# A nanobody against holo-[acyl-carrier-protein] synthase, mutation by mutation

Let's begin with an isoleucine. It lay on a strand of our target, a bacterial holo-[acyl-carrier-protein] synthase, and the starting nanobody gathered much of its CDR3 loop around it.

Here is the target: MVLGVGIDIIEVSRIKQSIENYGERFLNRIYTPDEIEYSNAFKDKKYLHFAARFAAKEAFSKAIGTGLTDGFHFKEISISNKSNGEPHIILSGNTLERYAGEIFHISLSHINDVAVATVIREKI

And here is the starting nanobody: DVQLVESGGGLVQAGGSLRLSCAASGFTFSSYQMYWGRQAPGKGREWVSGVHYDGDYTAYAKSVKGRFTISRDNAKNTLYLQMNNLKPEDTALYYCARIEHGRRTKIYWGQGTQVTVSS

Folding the sequences together gives this model.
Amino acid sequence: MVLGVGIDIIEVSRIKQSIENYGERFLNRIYTPDEIEYSNAFKDKKYLHFAARFAAKEAFSKAIGTGLTDGFHFKEISISNKSNGEPHIILSGNTLERYAGEIFHISLSHINDVAVATVIREKI
Amino acid sequence: DVQLVESGGGLVQAGGSLRLSCAASGFTFSSYQMYWGRQAPGKGREWVSGVHYDGDYTAYAKSVKGRFTISRDNAKNTLYLQMNNLKPEDTALYYCARIEHGRRTKIYWGQGTQVTVSS
């Protein structure tokens, strides 16, 4: 049973600007160490991966109905990739505690300077 | 091939304890969050507990919180559920599960181990 859906679209250049302006403060507030390591491995294309992950977290927040409020914890939702590039959601902390009994579907896409993420929330 | 094999179930008196084990093979166990679910007779399957891939975060269904403890040993590729203060309503087939929240989320279930709690 579908409990919610979230979609988010973000400009890659806006994420790039945030990283250039705030550096590790921005990265460490939004992303897990694993996400930073994975994204940085793409060198010139790293900002695309950071943007896609930001969009994914925002889409997740919409699927659970909170949006990006003070109670939302960016680092409790980590996006990981399989060797074939398929994205997966990994939950930790309070977010794991609240939503461990649910399943999520995620898809990411991009064109030019735009990344998009969608999240579908279902009951087990 | 993903394989999840549960053991440790049995018949126990109310108030008693059991420890379930789940032997995992066919994948890199330490890279995945792991879960316990259960199915009581005539009911749908429900989640029981979950654990982060490194063991640092755990989650429990309200009905078992404070009585059950999930843990994992990544060196032995084994997931555990310590069940204390068992109640008749805990009677169910208990399943180990691997859930990947991907494009089309797939749940890999074990065969299950029966827990029967007598009053």

That isoleucine was target I103. We'll number sequentially along each chain, without an antibody numbering scheme. Every structure here was predicted, and every change in binding was computed rather than measured.

## 1. T58Y

With T58Y, predicted binding came out weaker than for the starting design. This CDR2 threonine had no steady contact with the target, and the tyrosine variant could not be placed reliably, so the contacts left the loss unexplained.

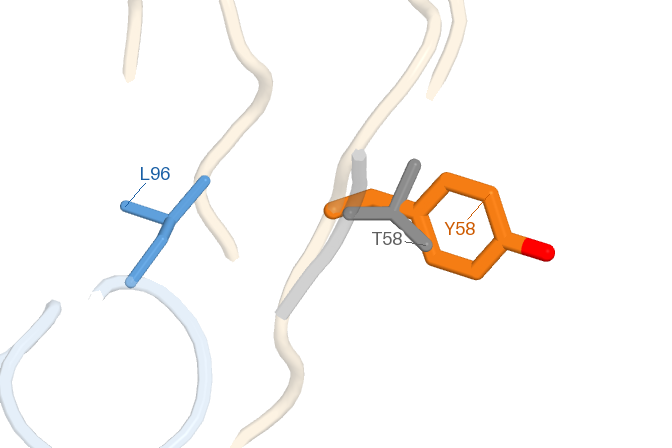
T58Y near target L96, with the old side chain in gray, the new one in orange and the target in blue. The close-ups each come from a single predicted structure, whose polar contacts are dashed; only those that persist from model to model count as bonds in the text.

## 2. H101N

The H101N variant was predicted to bind worse and was dropped. In CDR3, the histidine had paired backbone to backbone with target I89, packed against target I89, I103 and F104, and hydrogen-bonded to the F104 backbone. Asparagine, which gave no dependable pose, was probably too small to cover that hydrophobic patch.

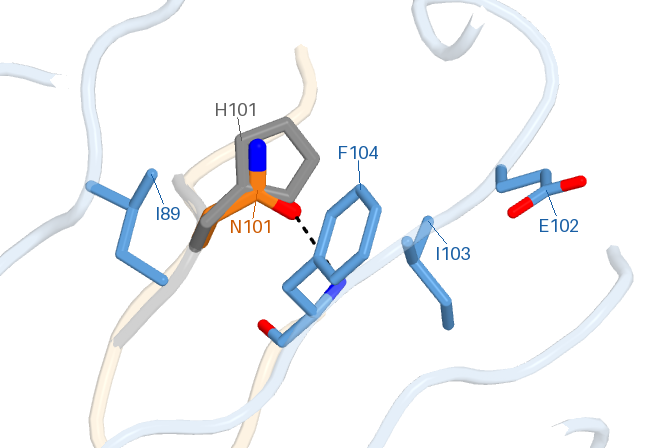
H101N among target I89, E102, I103 and F104.

## 3. Y57W/T105I

Y57W/T105I against the best design so far: a large predicted advantage to the existing design. Binder Y57, in CDR2, had rested on target S92 and G93. Binder T105, in CDR3, had touched target I103 and H105 and made hydrogen bonds with F104 and H105. Tryptophan added bulk and isoleucine removed a hydroxyl, and either could have unsettled the complex.

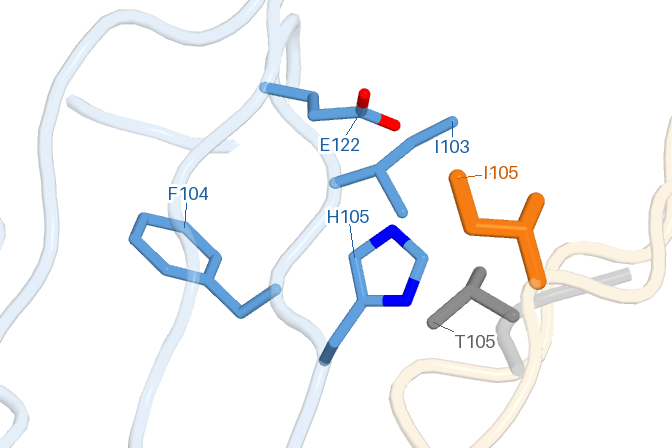
T105I beside target I103, F104, H105 and E122.

## 4. R103Y

Under R103Y, the modelled interface became weaker. This CDR3 arginine had lain against target E86 and hydrogen-bonded to it through its own backbone. Perhaps a flexible, positive side chain suited that acidic neighbor better than a rigid ring, though the variant's position was too uncertain to tell.

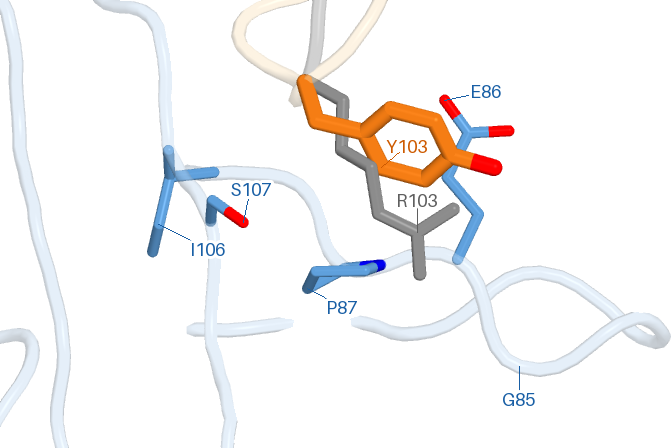
R103Y near target E86, P87, I106 and S107.

## 5. S31R

The S31R variant's predicted binding roughly matched that of the best design so far, and serine stayed. Neither residue made a lasting target contact from this CDR1 position, so the added charge presumably had no partner.

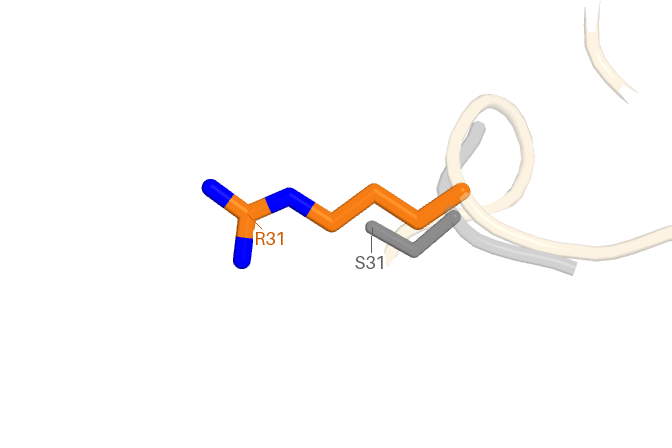
S31R, with no target residue close enough to be drawn.

## 6. H101Q

With H101Q, computed binding came out far weaker, and no clear pose emerged. Glutamine can mimic some of histidine's hydrogen bonding, but it has no ring to lay against target I89, I103 and F104. Alongside asparagine, it suggested that polarity alone was not enough here.

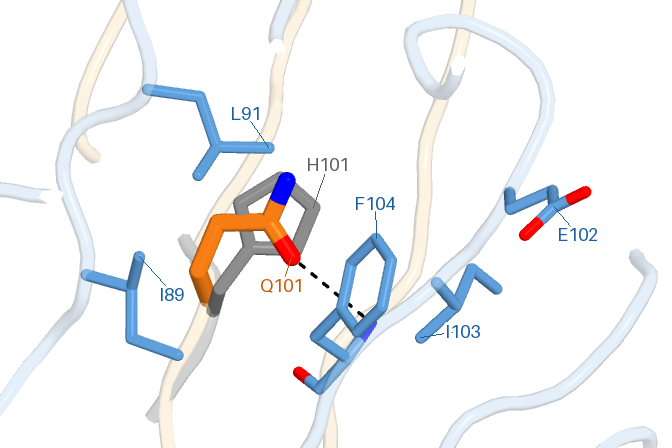
H101Q among target I89, L91, I103 and F104.

## 7. H101K/T105P

The H101K/T105P variant was set aside, with far worse predicted binding and no trustworthy placement. Lysine put a charge where histidine had met hydrophobic side chains. Proline has neither a hydroxyl nor a backbone NH, which may have cost threonine's hydrogen bonds to target F104 and H105. The two CDR3 effects could not be separated.

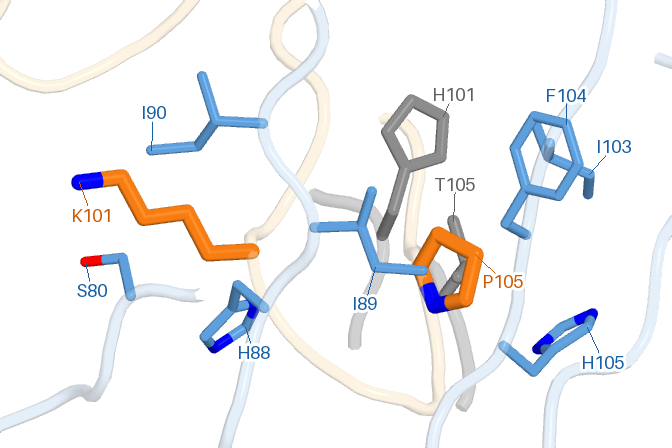
H101K/T105P laid onto the earlier design's pose, near target I89, I103, F104 and H105.

## 8. I99F

Comparing I99F with the best design so far, the prediction went heavily against the variant. Binder I99, in CDR3, had nestled against target I103. Phenylalanine is hydrophobic too, yet it yielded no convincing complex, so its larger, flat shape may not have fitted.

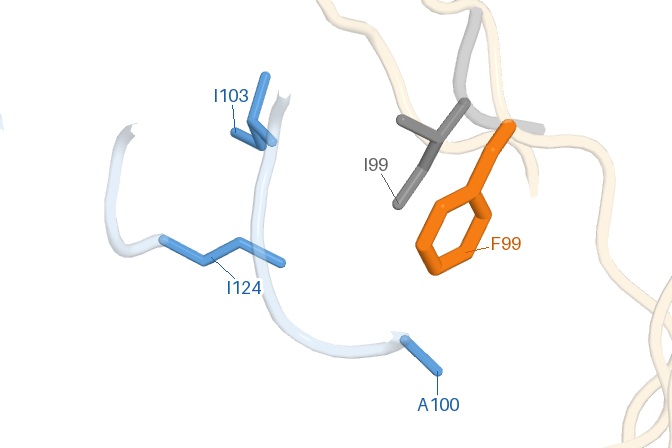
I99F facing target A100, I103 and I124.

## 9. A59N/H101M

Under A59N/H101M, the predicted interface became far weaker and its geometry uncertain. The small CDR2 alanine had sat against target L96 and E97, where asparagine may have been crowded. Methionine offered hydrophobic bulk without histidine's ring or polar nitrogens. Given the earlier histidine replacements, that alone might have sufficed, but this trial did not isolate it.

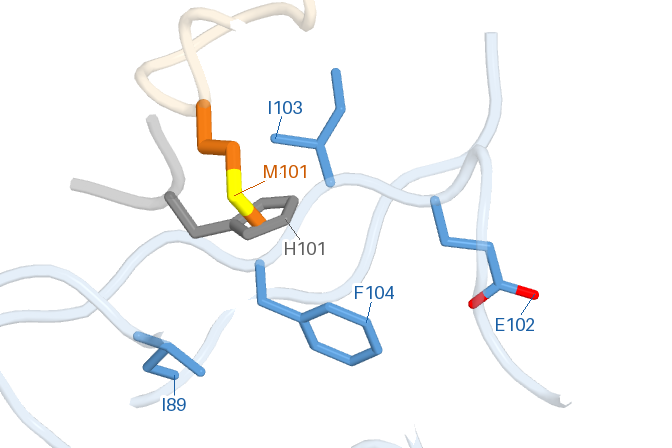
H101M among target I89, E102, I103 and F104.

## 10. Y53D/E100D

The Y53D/E100D variant underperformed the best design so far in computed binding. Binder Y53, in CDR2, had covered target I90, while binder E100, in CDR3, had formed a salt bridge with target K82 and touched H88. With no firm pose, we can only infer the cause: a charge beside the hydrophobic I90, a shorter reach toward K82, or both.

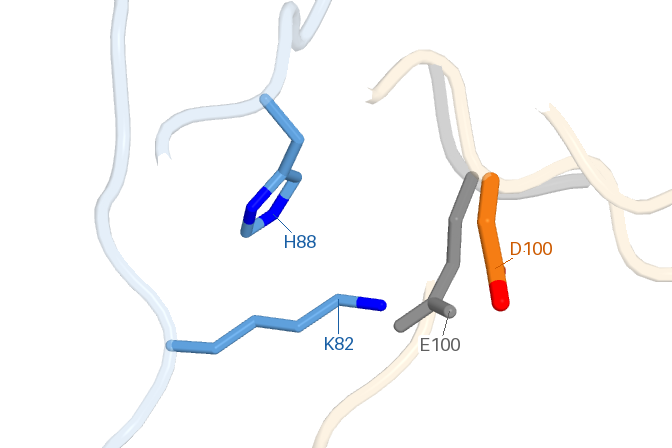
E100D beside target K82 and H88.

## 11. Y57L

With Y57L, expected binding came out far weaker, and the nanobody had no well-defined position. The tyrosine had lain over target S92 and G93. Glycine leaves the backbone exposed, and a flat ring plausibly suited that surface better than branched leucine.

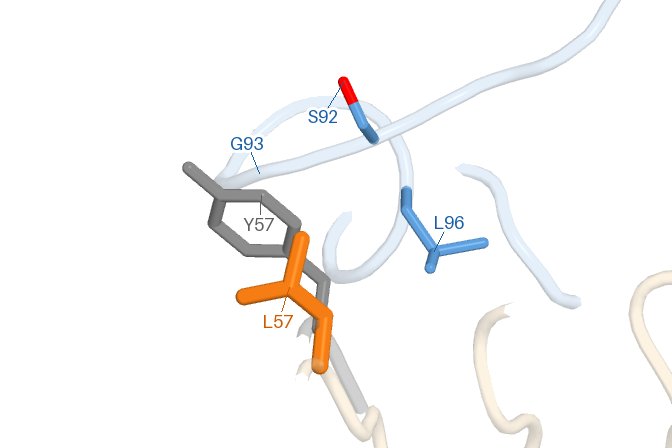
Y57L near target S92, G93 and L96.

## 12. G102S

The G102S variant was predicted to bind far worse and was discarded. This CDR3 glycine had shared a backbone hydrogen bond with target I106. Serine produced no credible pose, perhaps because so close an approach left no room for a side chain, or required backbone angles that favor glycine.

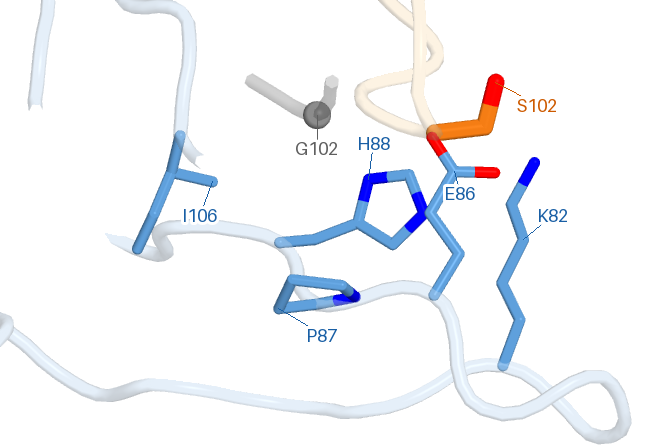
G102S laid onto the earlier design's pose, near target E86, P87, H88 and I106.

## 13. Y53L/Y57H

Y53L/Y57H against the best design so far, still the starting sequence: the predicted advantage went to the variant. Leucine preserved the hydrophobic contact with target I90. Histidine kept a ring over target S92 and G93 and added a hydrogen bond to the G93 backbone, while binder Q33 picked up packing against target L91. The new bond may have helped, but neither CDR2 mutation was tried alone. Both were carried forward.

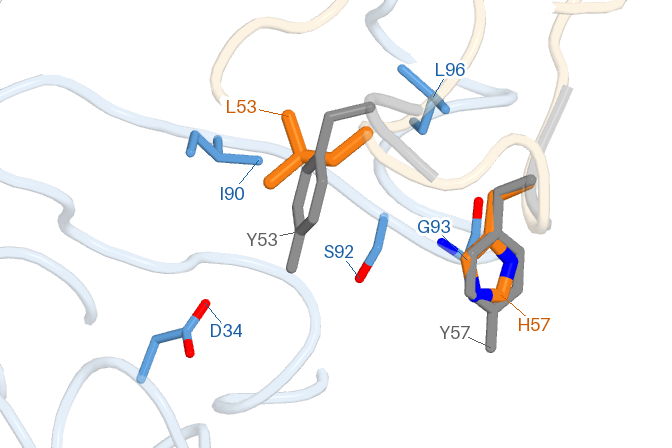
Y53L/Y57H near target I90, S92, G93 and L96.

## 14. Y35W/D56S

Under Y35W/D56S, the modelled interface became stronger, and both mutations were kept. In CDR1, tyrosine had touched target A100, whereas tryptophan spread across target G101, E102, I103 and I124. Binder position 56, in CDR2, had no stable contact before or after. That made the broader ring the likelier contributor, although the pairing left it unproven.

The neighbors shifted too. Binder H52 gained a hydrogen bond to the target's L91 backbone and contact with its L96, while binder Q33 and H57 gave up some packing.

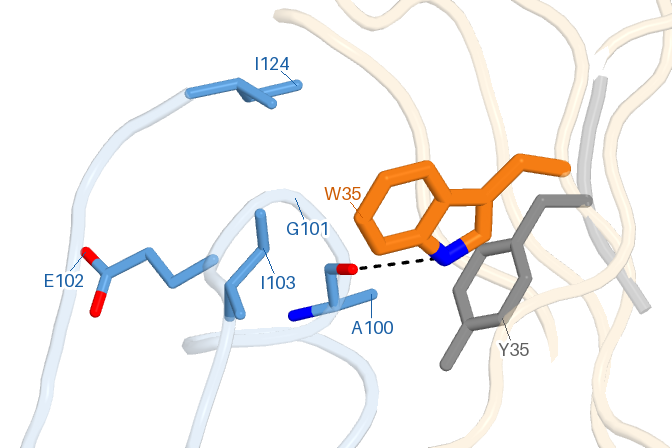
Y35W among target A100, G101, E102, I103 and I124.

## 15. H52G

The H52G variant outperformed the best design so far in predicted binding and replaced it. The CDR2 histidine had bonded to the target's L91 backbone and leaned on its S92 and L96, while glycine only grazed L96. Binder R103 also lost its backbone bond to target E86.

So why the gain? Binder Q33 now packed against target L96 and hydrogen-bonded to the target's A100 backbone. Removing the ring may have let that glutamine settle into a better position.

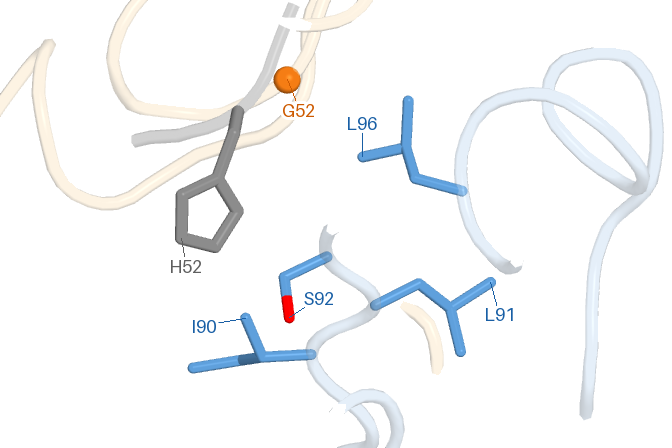
H52G beside target I90, L91, S92 and L96.

## 16. Q33K/W35T

With Q33K/W35T, predicted binding came out far weaker than for the best design so far, and the pair was rejected. By then, both CDR1 residues had been hydrogen-bonding to the target's A100 backbone, with glutamine against target L96 and tryptophan across target G101, I103 and I124. The variant could not be positioned with confidence. Lysine's charge near a leucine, threonine's much smaller surface, or both may have been responsible.

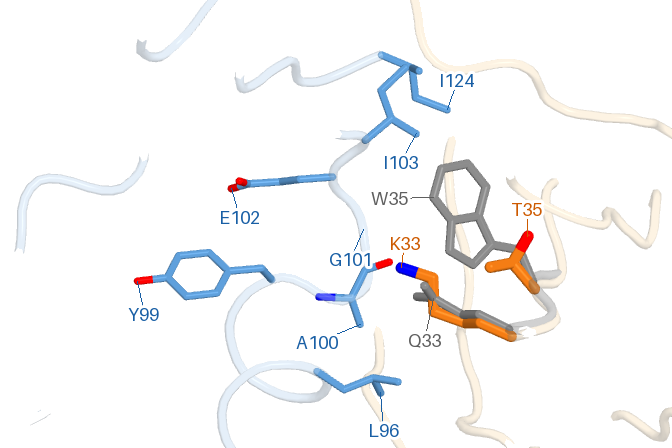
Q33K/W35T laid onto the earlier design's pose, near target L96, A100, G101, I103 and I124.

## What this target wants from a binder

The best design overall came from trial 15. It carried Y35W/H52G/Y53L/D56S/Y57H, had a confidently modelled interface, and was predicted to bind far better than the start.

Here is its sequence: DVQLVESGGGLVQAGGSLRLSCAASGFTFSSYQMWWGRQAPGKGREWVSGVGLDGSHTAYAKSVKGRFTISRDNAKNTLYLQMNNLKPEDTALYYCARIEHGRRTKIYWGQGTQVTVSS

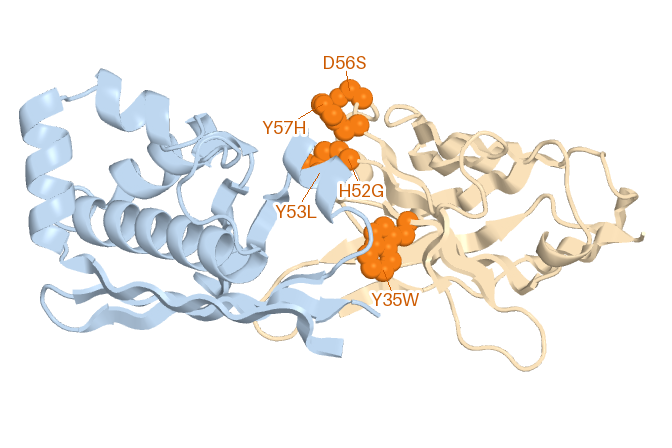
The whole final complex, with the target in pale blue, the binder in pale orange and the side chains that differ from the start as orange spheres.

What should we take away? The predictions favored leaving CDR3 intact along the target's strands. Binder H101 supplied a ring that both packed and hydrogen-bonded, and G102 brought the backbone close to target I106. Binder I99, T105 and I107 surrounded target I103 with modestly sized side chains, while binder E100 offered an acid to target K82.

In the binder's other loops, they favored a broad aromatic at 35, a neutral polar side chain at 33, glycine at 52, a hydrophobic residue at 53 and a small polar ring at 57. Of those preferences, only the glycine was tested alone.

They disfavored replacing binder H101 or R103, adding bulk at binder positions 58, 99 or 102, and putting leucine at 57. Overall, the predictions pointed toward a binder that covered the hydrophobic patch around target I103 while hydrogen-bonding to the exposed backbone nearby.